# Nanobody variants against ribosomal RNA large subunit methyltransferase H

A phenylalanine in the N-terminal loop is the most distinctive residue of the site examined here on the target, bacterial ribosomal RNA large subunit methyltransferase H. Nearby helices present a mixture of hydrophobic and polar side chains. All structures and binding outcomes described here are computed predictions, not measurements.

Target sequence: MFQSLRIKLIVVGKTKTSYIQQGVDDFLERLSRYAQVEMTVVKPVVKHPEGQILTLEGENLLKKVAPDDYVVALDRKGRQFNSEQFSRFFVECMNKGRSHIAFIIGGQLGLAEDVQQKANMVLSLSAMTFTHDMSRLILLEQIYRAMTILHGEPYHR

Starting nanobody (VHH): QLQLVESGGGLVQAGGSMRLSCAASRNIGLYVMGWHRQAPGKQRELVAKILAGYSSYADSVKGRFTISRDNTKNTVYLQMNSLKVEDTAVYYCAAQPLNSNTAYWGQGTQVTVSS

Backbone model:
């Protein structure tokens, strides 16, 4: 018996920009035939010094990680893939019995160093900086692209 | 409901080759396809699996067996070379959707390797 691919995005705060949320919803729907995909939202921490906000949001993000999750933290200084490499990442995870993958995206202030150190991998979408809302959309589009490459479906050129 | 039908099994001498086929009743593009085997008195074991063009193998068959798929024919193959008596088993085709833990199994085909 094989384990189905389960992908979880753990993010801070609801997506605020309507066109980004529409894009997020579209890619979540497109991904549903390739994987069990969900987005889990933790509350932003407010009314604290910025260092405390980062620490508290990091703790809240990690509370949503299951024991069997392979944890990928997003940070611009992380490892970068091209599209084919990202596709192979999912295949390698499944072959190693890592069918549950959790992507963690920090809030407006970013992602605490402690969360990155506890992750199994730190992924960079780009050396450039994106807003945390835009990062959700870009990540989902890249996961979808990886699935189309894996399955030989037209999307990636 | 996905149906899987294995064929190509039979008797072969040690050192010989055989190709198993698994015909699916519908498109297999979004399934992990695999071959399992069960020798007499043993538990069923994974032999090979393929996800699109990416394949993996049990250590006991690496270098001797090759899994492949033809999506235009909805068929998965297992090419078995350098066969050993230890490869004697009933071979089962399996399919599992990427988005579900539901698995579909064929009825199996007997492979017997004689010395």
């Amino acid at each position: 018996m094989f384990q189905s691919l389960r992908i979880k995005l753990i993010v801070v705060g609801k997506t605020k920009t309507s066109y980004i949320q529409q894009g997020v919803d579209d890619f979540l729907e497109r991904l549903s035939r390739y994987a069990q995909v969900e987005m889990t939202v933790v509350k932003p921490v407010v009314k604290h010094p910025e260092g405390q906000i980062l620490t508290l949001e990091g703790e809240n993000l990690l509370k949503k990680v299951a024991p069997d999750d392979y944890v990928v933290a997003l940070d611009r200084k992380g490892r970068q893939f091209n599209s084919e490499q990202f596709s192979r990442f999912f295949v390698e995870c499944m072959n190693k019995g890592r069918s549950h993958i959790a992507f963690i995206i920090g809030g407006q202030l970013g992602l605490a160093e402690d969360v990155q150190q506890k992750a199994n991998m730190v992924l960079s979408l780009s050396a450039m900086t994106f807003t945390h809302d835009m990062s959700r959309l870009i990540l989902l589009e890249q996961i979808y692209r990886a699935m189309t490459i894996l399955h030989g479906e037209p999307y990636h050129r | 409901q996905l149906q899987l039908v294995e064929s190509g099994g039979g008797l072969v001498q040690a050192g010989g080759s055989m190709r198993l086929s698994c015909a699916a009743s519908r498109n297999i593009g979004l399934y992990v396809m695999g071959w399992h085997r069960q020798a007499p008195g043993k538990q069923r074991e994974l032999v090979a699996k393929i996800l699109a063009g990416y394949s993996s193998y049990a250590d006991s068959v690496k270098g001797r067996f090759t899994i492949s798929r033809d999506n235009t024919k909805n068929t998965v193959y297992l090419q078995m070379n350098s066969l050993k008596v230890e490869d004697t088993a009933v071979y089962y085709c399996a399919a599992q959707p990427l988005n579900s833990n539901t698995a579909y199994w064929g009825q199996g085909t007997q492979v017997t390797v004689s010395s």

Residues are numbered sequentially along each chain, not by an antibody convention. Each mutant is built on and compared with the template, meaning the best design up to that point.

Mutant 1. V32I+L98W on the binder raises predicted binding far above that of the starting design. The start has no reliable placement on the target, whereas the mutant adopts a defined one. In CDR1, binder I32 rests against target F2. In CDR3, binder W98 forms a main-chain hydrogen bond with the backbone of target L5 and lies against target L5, M94, L150 and H151. The broad indole plausibly bridges the loop and helices better than leucine can, although the two replacements cannot be credited separately. Both are carried forward.

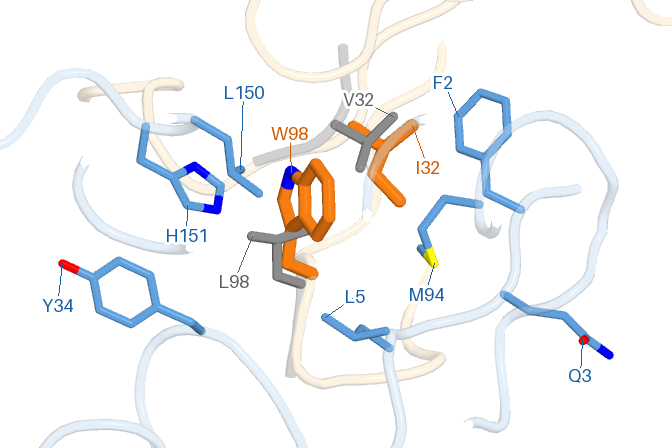
Binder V32I+L98W near target F2, L5, M94, L150 and H151, with old side chains in gray, new ones in orange and target residues in blue. The close-ups each come from a single predicted structure, whose polar contacts are dashed; the discussion ignores those that don't recur across predictions.

Mutant 2. Under S56R+W98Y, modelled binding to the target is far worse. In the template, S56 of CDR2 only grazes target N95, while binder W98 links target L5 to the helices. The mutant cannot be placed reliably, so its contacts are unknown. Tyrosine may cover the hydrophobic patch less well, or the long arginine may fit poorly beside target N95. The template is unchanged.

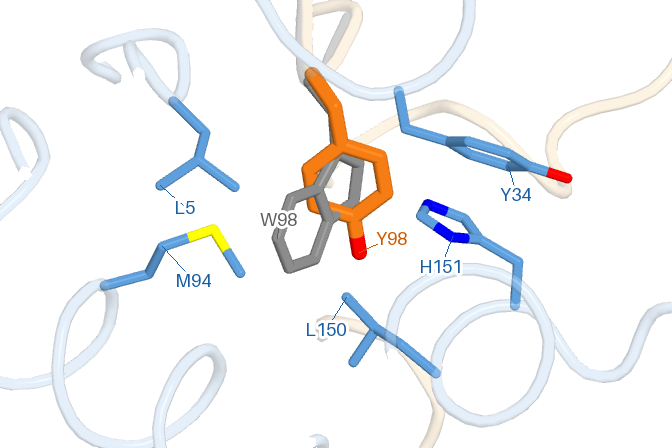
Binder W98Y with target L5, Y34, M94, L150 and H151.

Mutant 3. K49V, when placed in the template, shifts predicted binding unfavorably. Binder K49, in CDR2, lies against target F2 and donates a hydrogen bond to the backbone of target M94. Valine keeps the phenylalanine contact but loses the bond. The short, branched side chain probably lacks the reach to span these two parts of the site, though this mutant alone cannot separate length from hydrogen bonding. Lysine is retained.

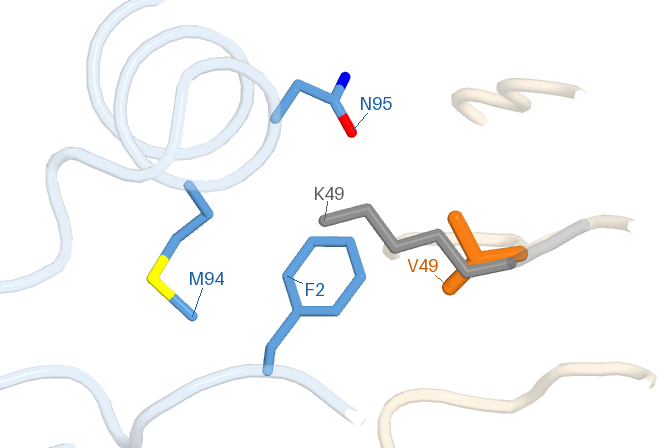
Binder K49V with target F2, M94 and N95.

Mutant 4. A52L+W98M is predicted to bind far more loosely than the template. Binder A52, in CDR2, touches target L150, part of the patch that binder W98 also covers. No dependable binding mode emerges for the mutant. Leucine may crowd a space suited to alanine, and flexible methionine lacks the flat surface of an indole, but either could account for the loss. Neither is kept.

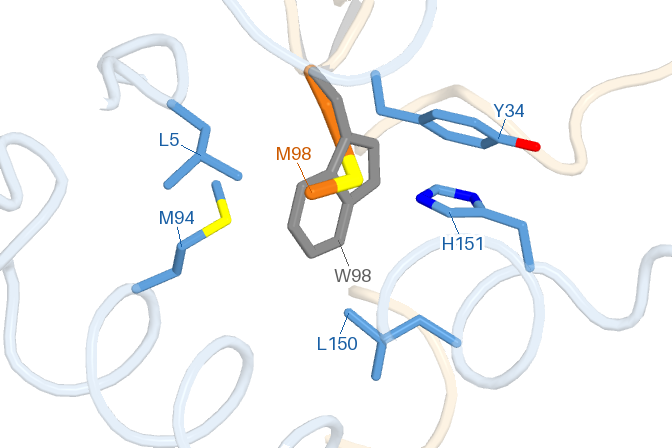
Binder W98M with target L5, Y34, M94, L150 and H151.

Mutant 5. The Q96L variant is expected to bind the target better. Binder Q96, in CDR3, contacts target M1, F2 and Q3 and hydrogen-bonds to the F2 backbone. Leucine instead lies along target F2, Q3 and S4. It gives up that bond, and another between binder N99 and the backbone of target R33 also disappears. A gain despite these losses suggests that a nonpolar side chain suits the surroundings of the phenylalanine better than an amide does. Q96L joins the template.

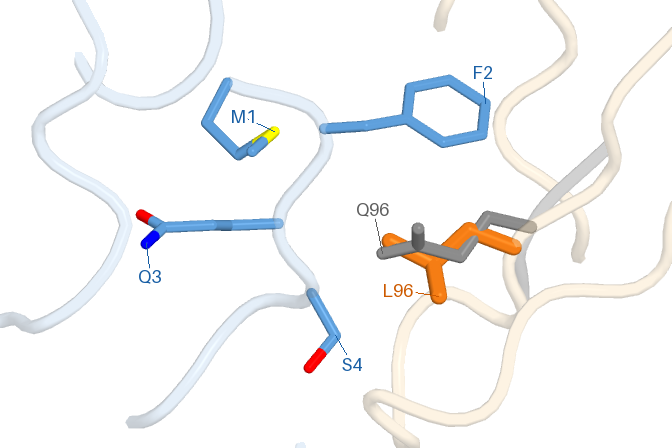
Binder Q96L with target M1, F2, Q3 and S4.

Mutant 6. With L51I+N101Q on the binder, computed binding is up relative to the template. Binder position 51, in CDR2, touches target M94 with either side chain, and binder I32 now reaches that methionine too. In CDR3, Q101 preserves the hydrogen bonds that asparagine makes with target S4 and adds one to the backbone of target F2. The extra methylene of glutamine may supply the necessary reach, but its contribution is not isolated. Both replacements enter the template.

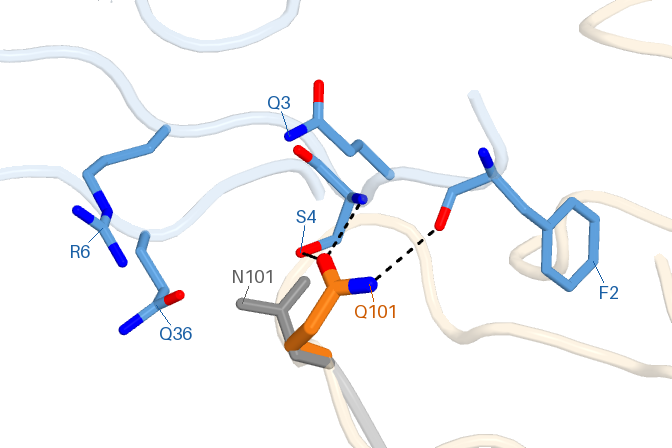
Binder N101Q with target F2, Q3, S4, R6 and Q36.

Mutant 7. Under I51L+S55P, predicted binding is better. The restored leucine at binder position 51 contacts target V91 as well as M94, while position 55 of CDR2 has no persistent contact as either serine or proline. Elsewhere, binder L30 gains contact with target R33, and binder S56 hydrogen-bonds to target N95. Binder I32 loses target M94, and binder Q101 loses its bond to the target F2 backbone. Proline may help indirectly by restricting the shape of CDR2, although the paired change leaves this uncertain. Both are carried forward.

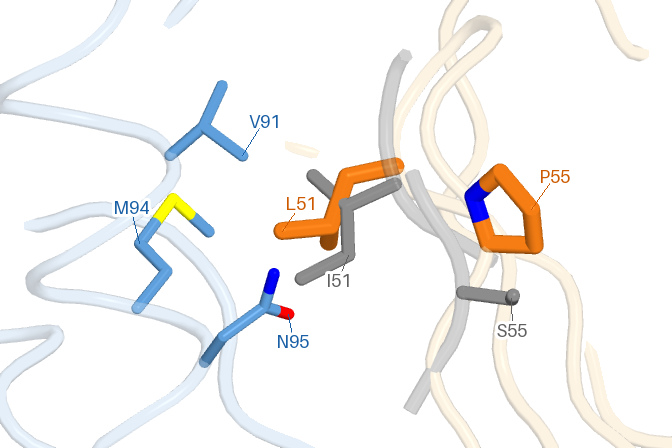
Binder I51L+S55P with target V91, M94 and N95.

Mutant 8. L30R+G34E, introduced into the template, shifts modelled binding sharply for the worse. Binder L30, in CDR1, sits against target R33, Y34 and H151, and binder G34 lies just within reach of target F2. The mutant has no trustworthy placement. Arginine would bring a positive charge close to target R33, and glutamate would add bulk and charge near the phenylalanine, so either is a plausible cause. The template stands.

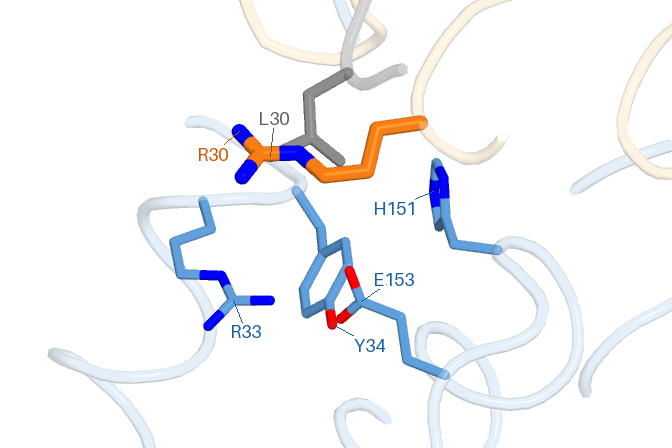
Binder L30R with target R33, Y34, H151 and E153.

Mutant 9. K49M is probably indistinguishable from the template in predicted binding. In this background, binder K49 hydrogen-bonds to the backbones of target M1 and M94 and contacts target F2 and N95. Methionine keeps only the F2 contact, at no evident cost. Taken with the valine result, this suggests that a long, unbranched side chain matters more here than charge or hydrogen bonds, although the two tests use different templates. Lysine stays.

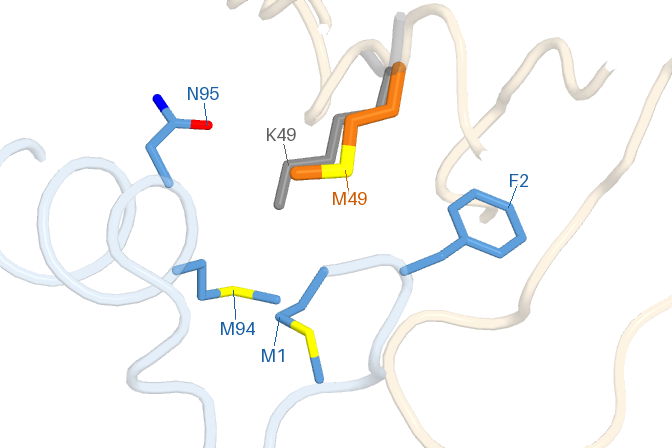
Binder K49M with target M1, F2, M94 and N95.

Mutant 10. The L51I+W98F variant is predicted to bind the target worse. Binder F98 keeps the main-chain bond to target L5 and still touches target Y34, M94 and H151, but it loses the packing of tryptophan against L5 and L150. Binder I51 loses target V91. New contacts from binder I32 to target M94 and from binder Y54 to target L150 do not appear to compensate. Since L51I also occurs in the improved mutant 6, the smaller ring is the likelier cause, but this remains an inference. Neither replacement is adopted.

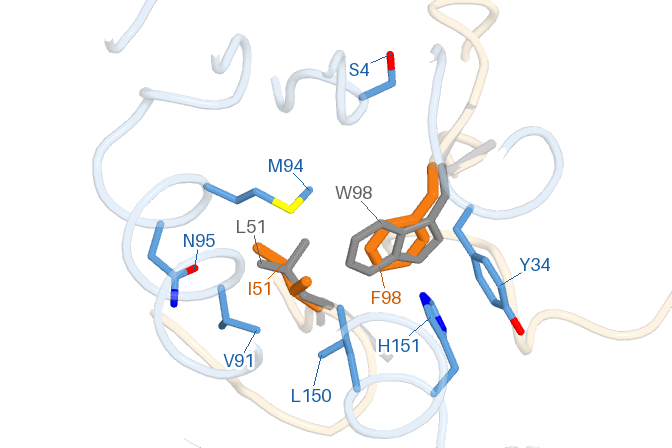
Binder L51I+W98F with target Y34, V91, M94, L150 and H151.

Mutant 11. L96P+W98F on the binder takes computed binding far below that of the template. Both replacements affect CDR3 where it meets the target's N-terminal loop, with binder L96 along target F2 to S4 and binder W98 bonded to target L5. The mutant's position is too uncertain to assign contacts. Because W98F is compatible with a defined complex in mutant 10, proline may add to the damage by distorting the CDR3 backbone. The template is retained.

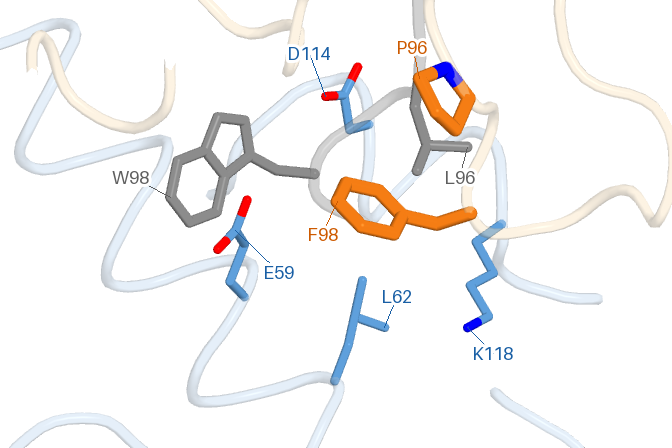
Binder L96P+W98F, with the old binder superimposed on the new pose and target E59, L62, D114 and K118 drawn.

Mutant 12. Under Y54F+N99D, expected binding is far worse. In CDR2, F54 keeps the contact of tyrosine with target V91 and adds target R88. In CDR3, N99 hydrogen-bonds to the backbone of target S32 and touches target R33 and A35, whereas D99 retains only A35. The aspartate side chain cannot donate a hydrogen bond to a backbone carbonyl as an amide can. That may explain the decline, though a cost from removing the tyrosine hydroxyl is not excluded. Both replacements are dropped.

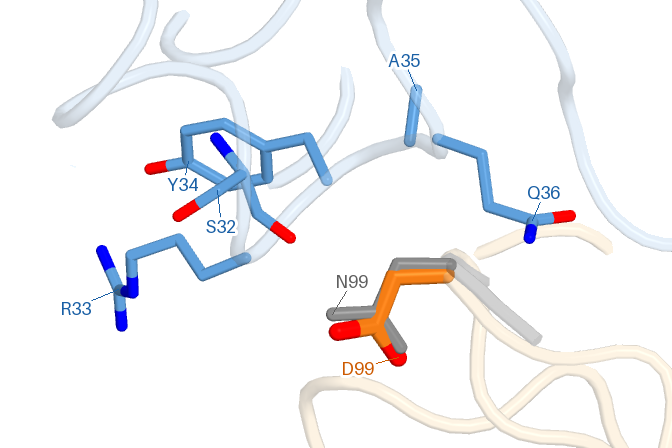
Binder N99D with target S32, R33, Y34, A35 and Q36.

Mutant 13. S100P, when placed in the template, produces a large unfavorable shift in predicted binding. The backbone of binder S100, in CDR3, hydrogen-bonds to target S4. Proline, which has no backbone NH, loses this bond while touching target S4, R6 and Q36. The backbone of binder P97 gains a bond to target S4, but binder Q101 loses its bond to the S4 backbone. At target N95, binder K49 loses contact and binder S56 trades its hydrogen bond for simple packing. The added contacts apparently cannot make up for the disturbed polar network, and serine remains.

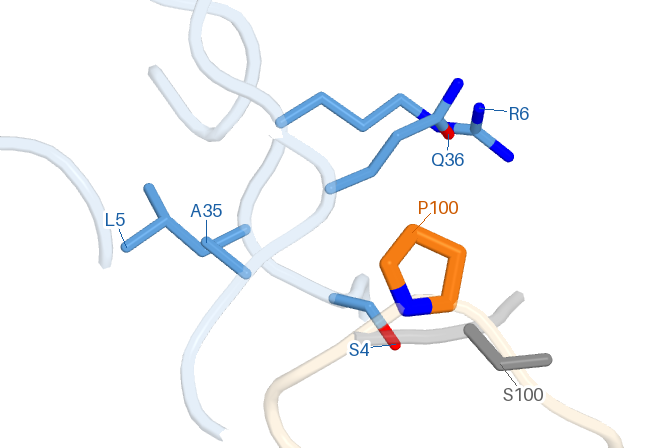
Binder S100P with target S4, L5, R6, A35 and Q36.

Mutant 14. L96F+P97H is modelled as binding much more loosely than the template. In CDR3, L96 follows target F2, Q3 and S4, while P97 only brushes S4. The mutant yields no credible complex, so contacts cannot explain the result. Phenylalanine may be too bulky for the space that leucine fills, or removing proline may relax the loop that presents binder W98. Neither replacement is carried forward.

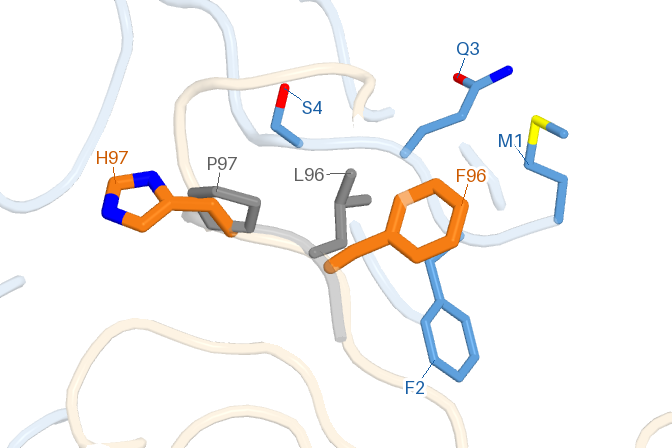
Binder L96F+P97H with target M1, F2, Q3 and S4.

Mutant 15. The A52G variant is expected to bind the target worse. The methyl group of binder A52 rests against target L150 and H151, whereas glycine leaves only a marginal contact with L150. Binder Q101 regains its bond to the target F2 backbone without offsetting the loss. Reduced packing, perhaps with greater CDR2 flexibility, is the likely explanation. Alanine is kept.

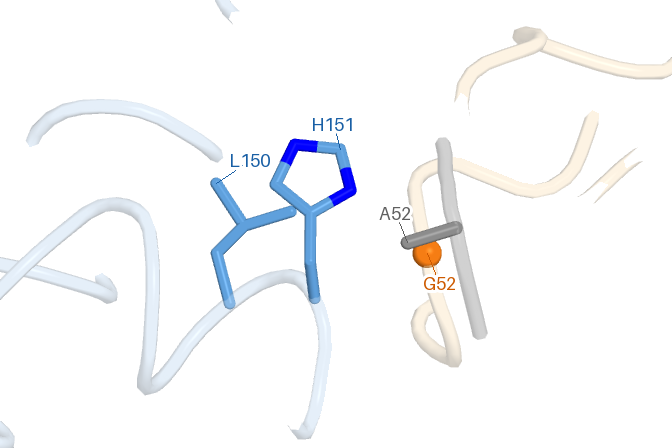
Binder A52G with target L150 and H151.

The best design in the series is mutant 7, which differs from the start by V32I+S55P+Q96L+L98W+N101Q. Its predicted binding is far better than that of the start, and its interface is modelled with confidence.

Final sequence: QLQLVESGGGLVQAGGSMRLSCAASRNIGLYIMGWHRQAPGKQRELVAKILAGYPSYADSVKGRFTISRDNTKNTVYLQMNSLKVEDTAVYYCAALPWNSQTAYWGQGTQVTVSS

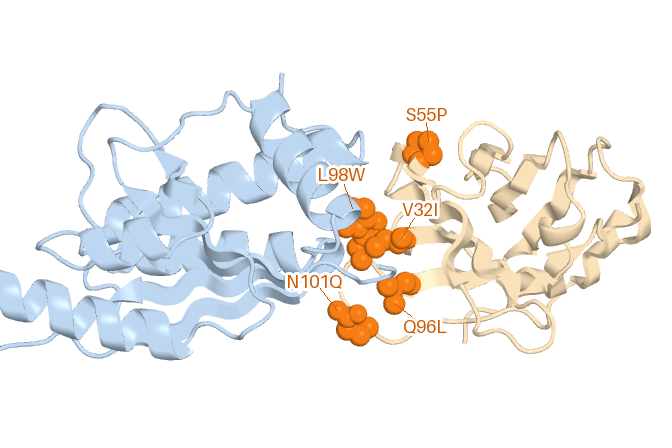
The whole final complex, with the target in pale blue, the binder in pale orange and side chains that differ from the start as orange spheres.

The predictions favor a binder that surrounds target F2 with largely nonpolar surface while also covering the neighboring helices. Binder I32, H36, K49, A94 and L96 meet the phenylalanine, with leucine preferred over glutamine at position 96 and a long side chain, lysine or methionine, at position 49. Tryptophan is favored at binder position 98, where it links target L5 to Y34, M94, L150 and H151. Binder L30, L51, A52 and Y54 extend the packing across the helices. Polar contacts complete the interface, from binder N99 to the target S32 backbone, from binder S100 and Q101 to target S4, and from binder S56 to target N95.

On the binder, single replacements argue against valine at position 49, glycine at 52 and especially proline at 100. With less certainty, because they come in pairs, the predictions also disfavor smaller substitutes for W98, charge at 30, 34 or 99, bulk at 52 or 56, proline or phenylalanine at 96, and histidine at 97.